The target is a DUF2285 domain-containing protein from Sphingomonadaceae, and the sequence used here may be just one domain of it. The site centres on a loop running from I48 to G54, flanked by helical stretches at W38–R43 and A55–C58. D37 and the histidine H7, both in loops, complete the surface.

Target sequence: MRTKLLHQAPTGSVVSYDRSHLSLYAALLDAEKAGLDWTDAARTLMGINPAAVGAEECWTSHLERARWIVRDGLGNAILAFGQRE

The binder is an antibody Fv, starting from: VH: EVQLQESGPSLVKPSQTLSLTCSVTGDSVKRRIWSWIRKFPGNKLEYMGYISSSGQTVYHPSLKSRISITRDTSKNQHYLQLSSVTTEDTATYYCANSSLEYWGEGTLVTVSA VL: DIVLTQSPATLSVTPGDSVSLSCRASQSVKDWLHWYQQKSHESPRLLIKYATTLVSGIPSRFSGSGSGTDFTLSINSVETEDFGMYFCQQSQNEVATFGGGTKLEIK

Structure prediction before any mutation:
Amino acid sequence: MRTKLLHQAPTGSVVSYDRSHLSLYAALLDAEKAGLDWTDAARTLMGINPAAVGAEECWTSHLERARWIVRDGLGNAILAFGQRE
Amino acid sequence: EVQLQESGPSLVKPSQTLSLTCSVTGDSVKRRIWSWIRKFPGNKLEYMGYISSSGQTVYHPSLKSRISITRDTSKNQHYLQLSSVTTEDTATYYCANSSLEYWGEGTLVTVSA
Amino acid sequence: DIVLTQSPATLSVTPGDSVSLSCRASQSVKDWLHWYQQKSHESPRLLIKYATTLVSGIPSRFSGSGSGTDFTLSINSVETEDFGMYFCQQSQNEVATFGGGTKLEIK
């Protein structure tokens, strides 16, 4: 939220970017569960212009990263033991 | 392939409402954000605003009192209305997708008595 | 309102020359800066996104650099098809803005 938002979320092992965006990842998953339109979620949760070049790709990559880290098995365990913000 | 086509009158009198239609093929108006941009004489571009996939609109602050962007998802069209036009609204009007990667051909609208 | 100032306004070159076009933002737009080409009687075409990322299908002689407030579009060995207008556009804010443009013309 306070850290620079990347155009695409990282891939691979959990990195410092992920640790500084855990609350964003949780909010993205909550928005997905609630059925919120991605353009509304991107604007309100990510603070990006959903009409911008690459905004949908930014949304998609962060949501996929959130799923991998927060909801999916090993990623969640690694995140829990890594470090805190 | 996504295609966009502007349509509407090419001449509008001052104080009237400029009304344009953007017809979209190859994509769904419901799923995307659709924008209007205009190019003034002298090659200056102005982003006028957009309508989102949820139907929310965002407008350039200088146009907010005069602009309306709407859509008809059953016709796969979106629309621009600009009220109380003056000669300063003479421009080529473009519709575009949200990422501004696909643009219509543009339509020149002249505001003249 | 974020103002984008492009310079020079006009750039006259011979095909084969290499050129750089400048875009300066009145406040940081981070990487949300994009470059467009518009030839006479055509719609704008996206060349570079996120300041540095070449769009698929755009010739590799085009490149972009910069972040924050100072950005550059470079064309290595200008070809005759490259003449036209070039615009930078920021999408950091919900209401995007364009620069005033640089006209690339044949000397």

Binder residues carry H: for the heavy chain or L: for the light chain, and unprefixed residues belong to the target. Numbering runs sequentially along each chain rather than following an antibody scheme. All structures and effects here come from comparing computed models, and none is measured. Each round mutates the best design so far, which I call the parent.

Round 1 makes L:Y50→S in CDR-L2, which is predicted to strengthen binding. The tyrosine lies against H7, V53 and G54, whereas the serine gives up that packing and hydrogen bonds to H7. Elsewhere, L:W32 picks up A55 and L:S91 gains a backbone hydrogen bond to N49, while H:S98 loses its packing against A51. The smaller side chain may let the light chain settle differently on the loop, so the gain need not come from the H7 bond itself. This design becomes the parent.

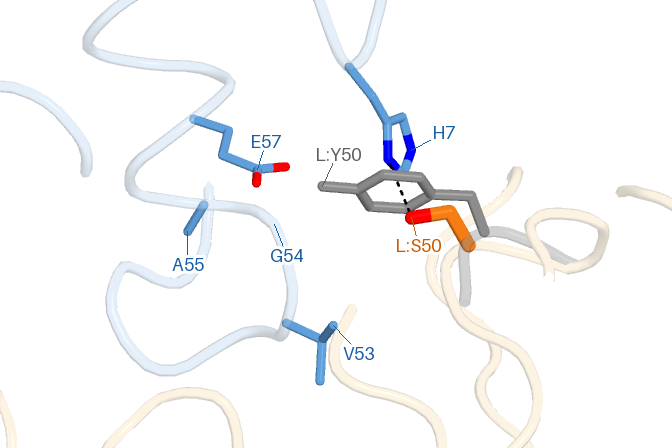
L:Y50→S beside H7, V53, G54, A55 and E57, with the old side chain in gray, the new one in orange and target residues in blue. Throughout, dashed lines are the polar contacts of just the one model drawn; the text follows the consensus of the predictions, so the two can differ.

Round 2 pairs L:D31→L with L:W32→T in CDR-L1, and the design ranks far lower. In the parent, the aspartate forms a salt bridge with K4, and the tryptophan spreads across H7, I48, A52, G54 and A55. The mutant cannot be placed on the target with any confidence, so there are no new contacts to read. Threonine is much too small to cover what an indole ring covers, but this round alone cannot separate that loss from the loss of the charge. The parent stays.

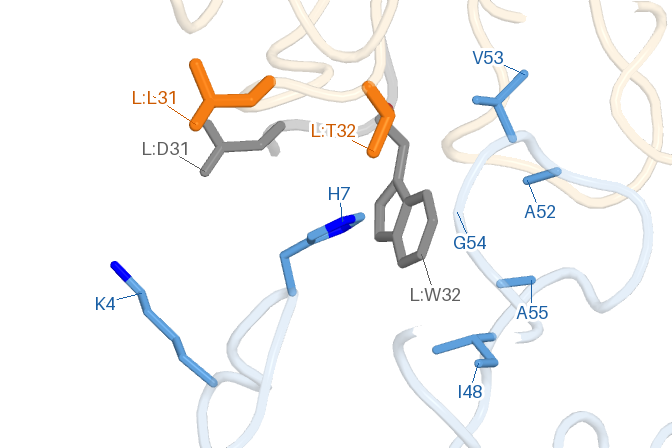
L:D31→L and L:W32→T, shown with K4, H7, I48 and A52 through A55.

Round 3 tries L:S50→T with L:N93→S, and the ranking is essentially unchanged. Threonine rests against H7 in place of the serine's hydrogen bond, which suggests that bond is replaceable. In CDR-L3, L:S93 keeps the backbone hydrogen bond to N49 that the asparagine makes. Neither mutation is kept.

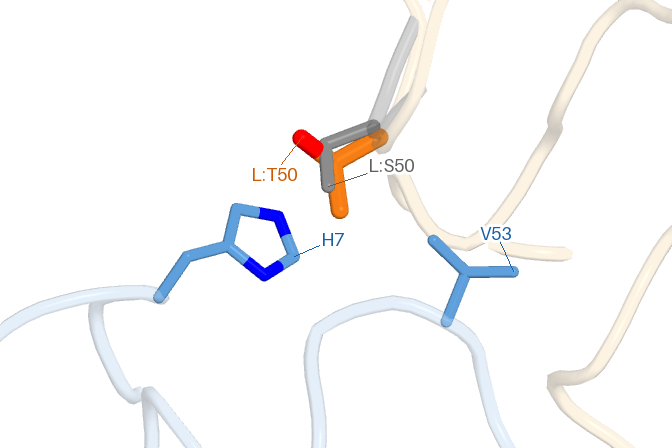
L:S50→T with H7 and V53.

In round 4, L:D31→S and L:H34→V together are predicted to strengthen binding. Serine drops the K4 salt bridge and only brushes H7, and L:E94 loses a backbone hydrogen bond to N49. Valine packs against V53, as the histidine does in the parent. A compact nonpolar side chain plausibly suits that hydrophobic neighbour better than a polar imidazole, though neither CDR-L1 mutation is tested alone. The K4 salt bridge, at least, looks dispensable. Both mutations carry forward.

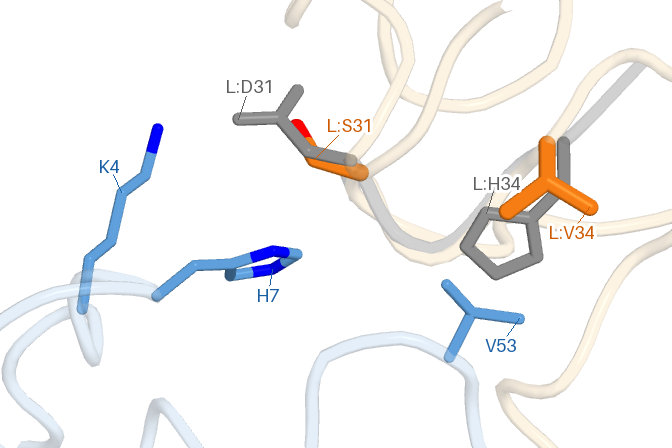
L:D31→S and L:H34→V, drawn with K4, H7 and V53.

Round 5 combines H:L100→D in CDR-H3 with L:V34→F, and predicted binding weakens. Both original residues sit against V53. The phenylalanine still does, but the aspartate has no stable contact with the target. A carboxylate is a poor partner for a valine, and the larger ring could also crowd the spot, so either change may be responsible. The parent is retained.

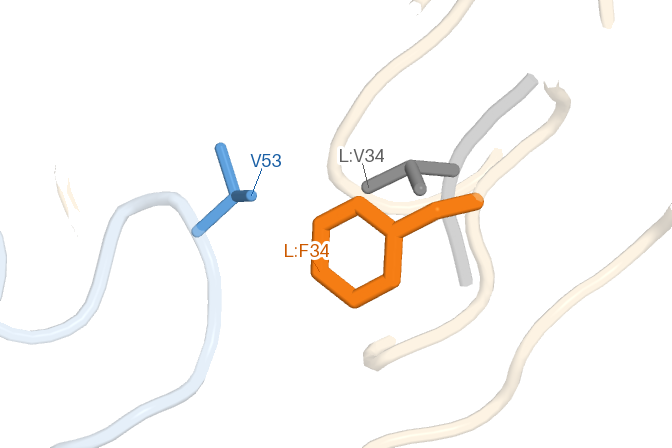
L:V34→F next to V53.

Round 6 brings L:K49→F in the framework and L:S50→Y, which leave the design ranked about level with the parent. Phenylalanine trades the lysine's salt bridge with E57 for contact with G54, while staying on V53. The restored tyrosine packs against H7 without the hydrogen bond, and H:L100 slips off V53. New packing may offset the lost polar contacts. Since tyrosine is tolerated in this setting, the advantage of serine in round 1 probably depends on its neighbours. Both mutations are dropped.

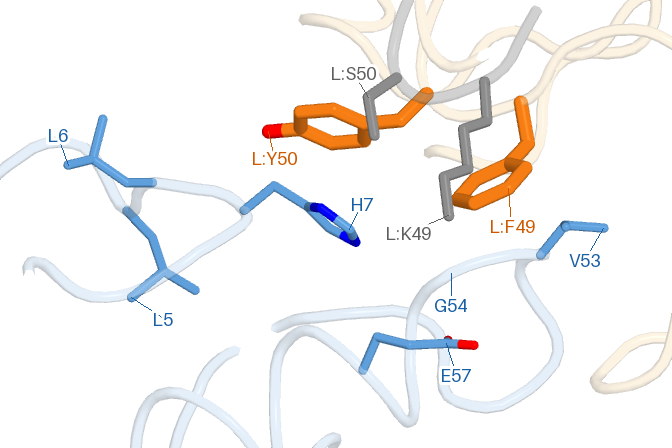
L:K49→F and L:S50→Y among L5, L6, H7, V53, G54 and E57.

Round 7 makes the single mutation L:W32→S, which is predicted to weaken binding sharply. As in round 2, no reliable bound arrangement emerges, and this time position 31 matches the parent. Replacing the tryptophan is therefore enough to cause the collapse. Its broad ring links H7 to I48, A52, G54 and A55, and it likely anchors the Fv in a way that a small hydroxyl side chain cannot. L:W32 stays.

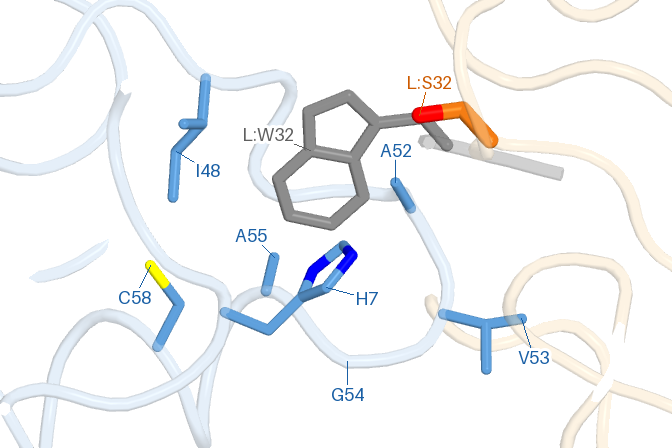
L:W32→S with H7, I48, A52 through A55, and C58.

Round 8 tests L:N93→L, with no appreciable change in rank. The backbone hydrogen bond to N49 survives, L:E94 gains packing against N49, and H:L100 loses its contact with V53. Asparagine, serine and leucine all support the same bond, as you would expect if the main chain does the work here. The parent is unchanged.

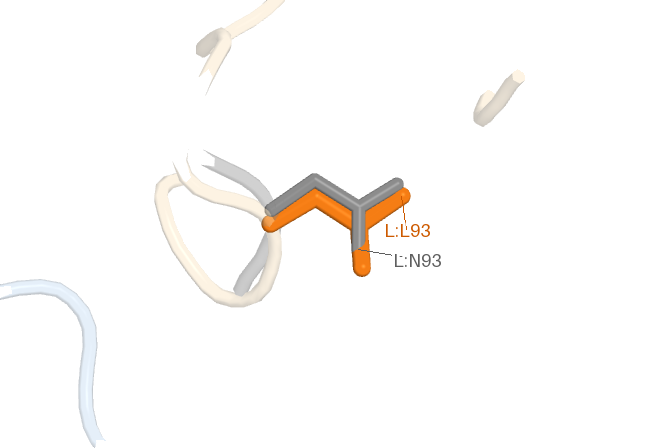
L:N93→L, with no target residue near enough to be drawn.

Round 9 introduces H:S99→F in CDR-H3, and the design ranks lower. The serine only grazes V53, while the phenylalanine reaches over to E56. A hydrogen bond from H:Y50 to R43 also disappears. Laying a hydrophobic ring against a carboxylate may be costly, particularly since E56 is the salt-bridge partner of H:R32. The serine is kept.

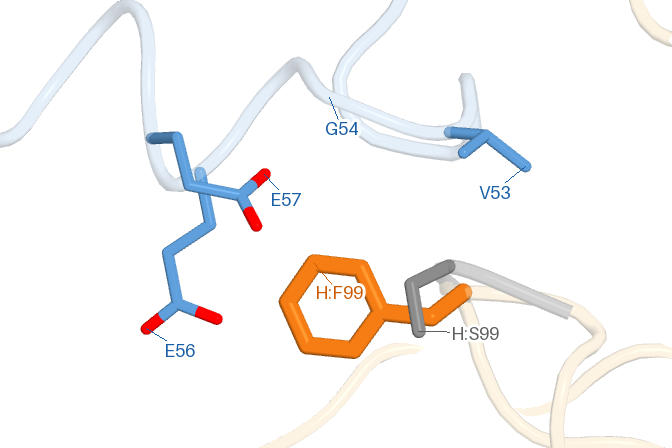
H:S99→F near V53, G54, E56 and E57.

For round 10, the mutations are H:V58→T in CDR-H2 and L:S31→V, and predicted binding falls steeply. The heavy-chain valine has only a marginal contact with R43, and threonine makes no consistent one. L:V31 sits more fully against H7 than the serine does, L:E94 gains packing against N49, and H:L100 leaves V53. Those last two shifts also occur harmlessly in round 8, and the contacts do not explain a drop this large. Neither mutation goes forward.

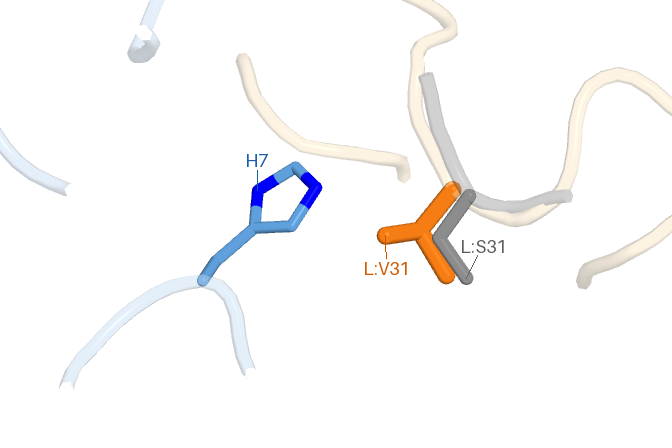
L:S31→V beside H7.

Round 11 makes H:Q56→R in CDR-H2 and H:E101→L in CDR-H3, and the pair ranks higher. The glutamine's hydrogen bond to R43 gives way to arginine packing against R43, which brings like charges close together. H:Y50 loses its hydrogen bond to R43 too, and position 101 has no lasting target contact before or after. These contacts offer no clear reason for the gain. Arginines can stack despite their charge, and a more positive binder might suit a site containing D37, D40, E56 and E57, but both ideas are conjecture. The double mutant becomes the parent.

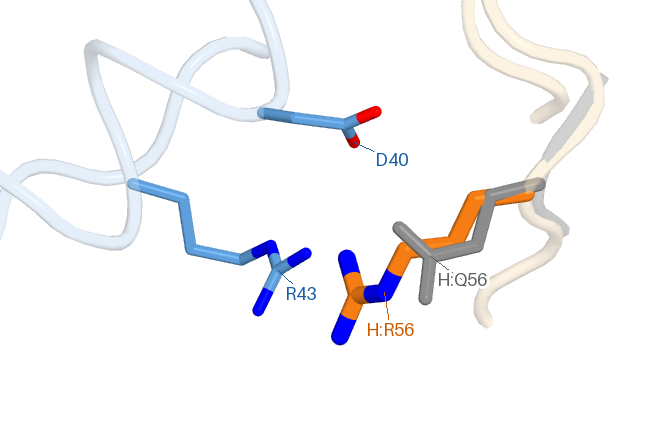
H:Q56→R with D40 and R43.

Round 12 puts L:A96→L into CDR-L3, and predicted binding holds about steady. Alanine has no persistent contact with the target, and leucine just reaches N49 and A51. Meanwhile L:S91 loses its backbone hydrogen bond to N49, which may cancel any small benefit. The alanine remains.

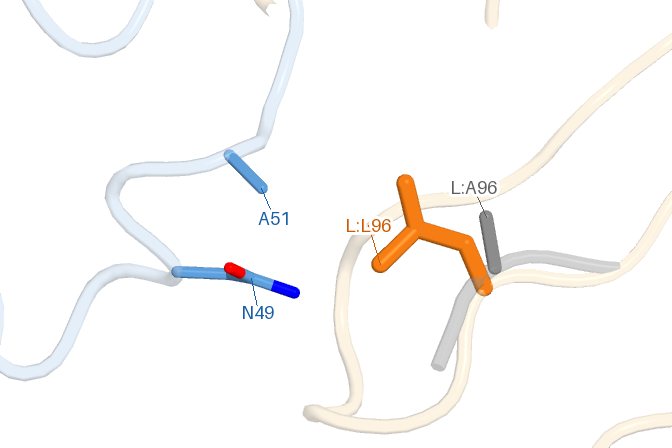
L:A96→L with N49 and A51.

Round 13 joins H:I33→L in CDR-H1 with L:S91→G in CDR-L3, and the result ranks much like the parent. Leucine keeps P50 and A51 but lets go of T39. Glycine no longer packs against A52, yet preserves the backbone hydrogen bond to N49. The lost contacts seem to contribute little, and the parent stands.

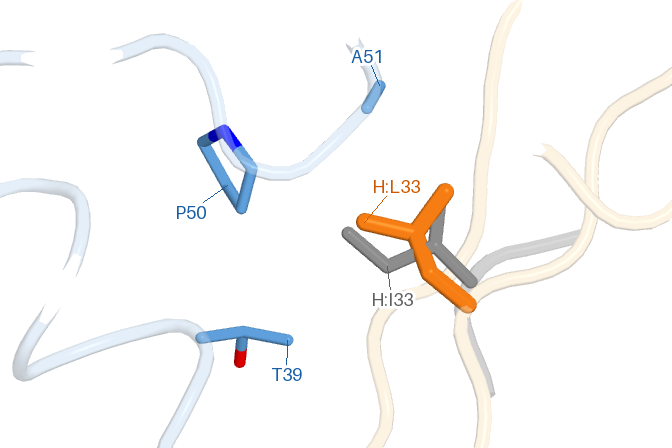
H:I33→L with T39, P50 and A51.

In round 14, H:S98→N and H:S99→G make no real difference to the ranking. Both serines sit at the fringe of the A51–V53 stretch. Asparagine lightly touches A52, V53 and E56, and glycine skims A51, A52 and V53. One set of glancing contacts replaces another, and neither mutation is adopted.

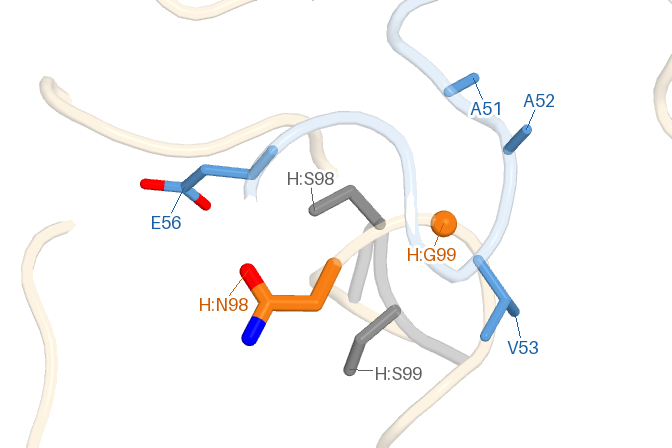
H:S98→N and H:S99→G, shown with A51, A52, V53 and E56.

Round 15 applies H:I33→F with L:S31→G, which is predicted to weaken binding. Phenylalanine covers T39, P50 and A51 just as isoleucine does, and glycine, like serine, hardly meets H7. L:K30 gains a backbone hydrogen bond to H7 and L:W32 reaches C58, but H:S54 loses its hydrogen bond to D40. The bulkier ring may nudge CDR-H2 away, or the glycine may loosen CDR-L1, and the pairing leaves that open. The parent is kept.

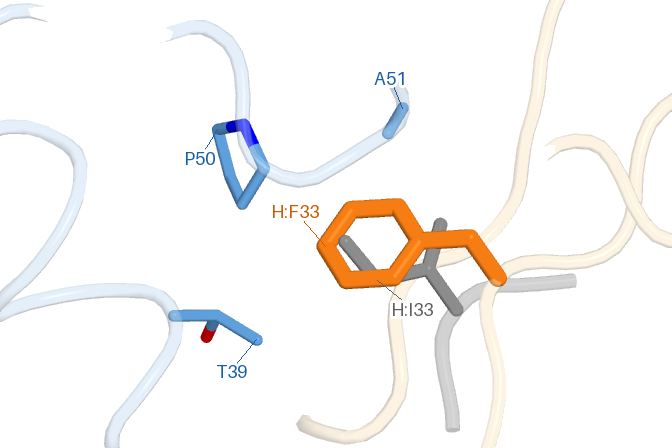
H:I33→F with T39, P50 and A51.

The best design overall comes from round 11 and carries L:D31→S, L:H34→V, L:Y50→S, H:Q56→R and H:E101→L. It ranks far higher than the starting Fv, and its interface is predicted with confidence.

Final sequence: VH: EVQLQESGPSLVKPSQTLSLTCSVTGDSVKRRIWSWIRKFPGNKLEYMGYISSSGRTVYHPSLKSRISITRDTSKNQHYLQLSSVTTEDTATYYCANSSLLYWGEGTLVTVSA VL: DIVLTQSPATLSVTPGDSVSLSCRASQSVKSWLVWYQQKSHESPRLLIKSATTLVSGIPSRFSGSGSGTDFTLSINSVETEDFGMYFCQQSQNEVATFGGGTKLEIK

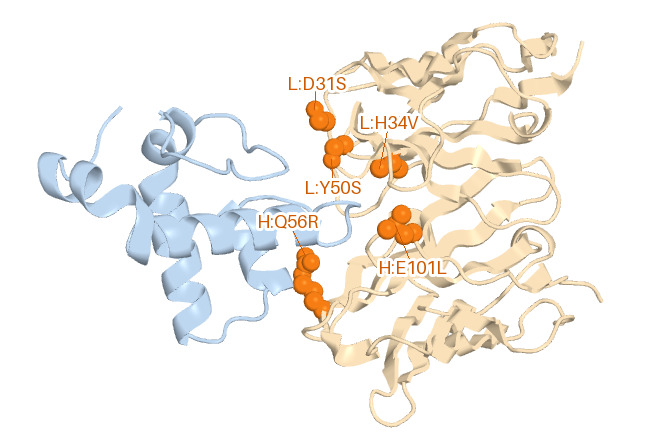
The final complex, with the target in pale blue, the binder in pale orange and the side chains that differ from the start as orange spheres.

For this target, the predictions favor above all a tryptophan at L:32, spanning H7 and the I48–A55 segment. Around V53 they favor nonpolar packing from L:V34 and H:L100, with L:K49 adding a salt bridge to E57. An aliphatic residue at H:33 suits P50 and A51. Serine appears in the best design at both L:31 and L:50, although L:50 tolerates alternatives. L:91 and L:93 hold N49 through backbone bonds and accept the side-chain changes tried.

On the polar flank, the best model has H:S53 hydrogen bonding to D37 and T39, H:S54 bonding to D40, and H:R32 pairing with E56, though none of these is tested by mutation. H:R56 and H:L101 are favored as a pair.

The predictions argue most strongly against a small polar residue at L:32, and also against phenylalanine at H:99. Phenylalanine at H:33 or L:34, aspartate at H:100, threonine at H:58, and valine or glycine at L:31 all deserve caution, but each appears only in a lower-ranked pair, so none can be blamed alone.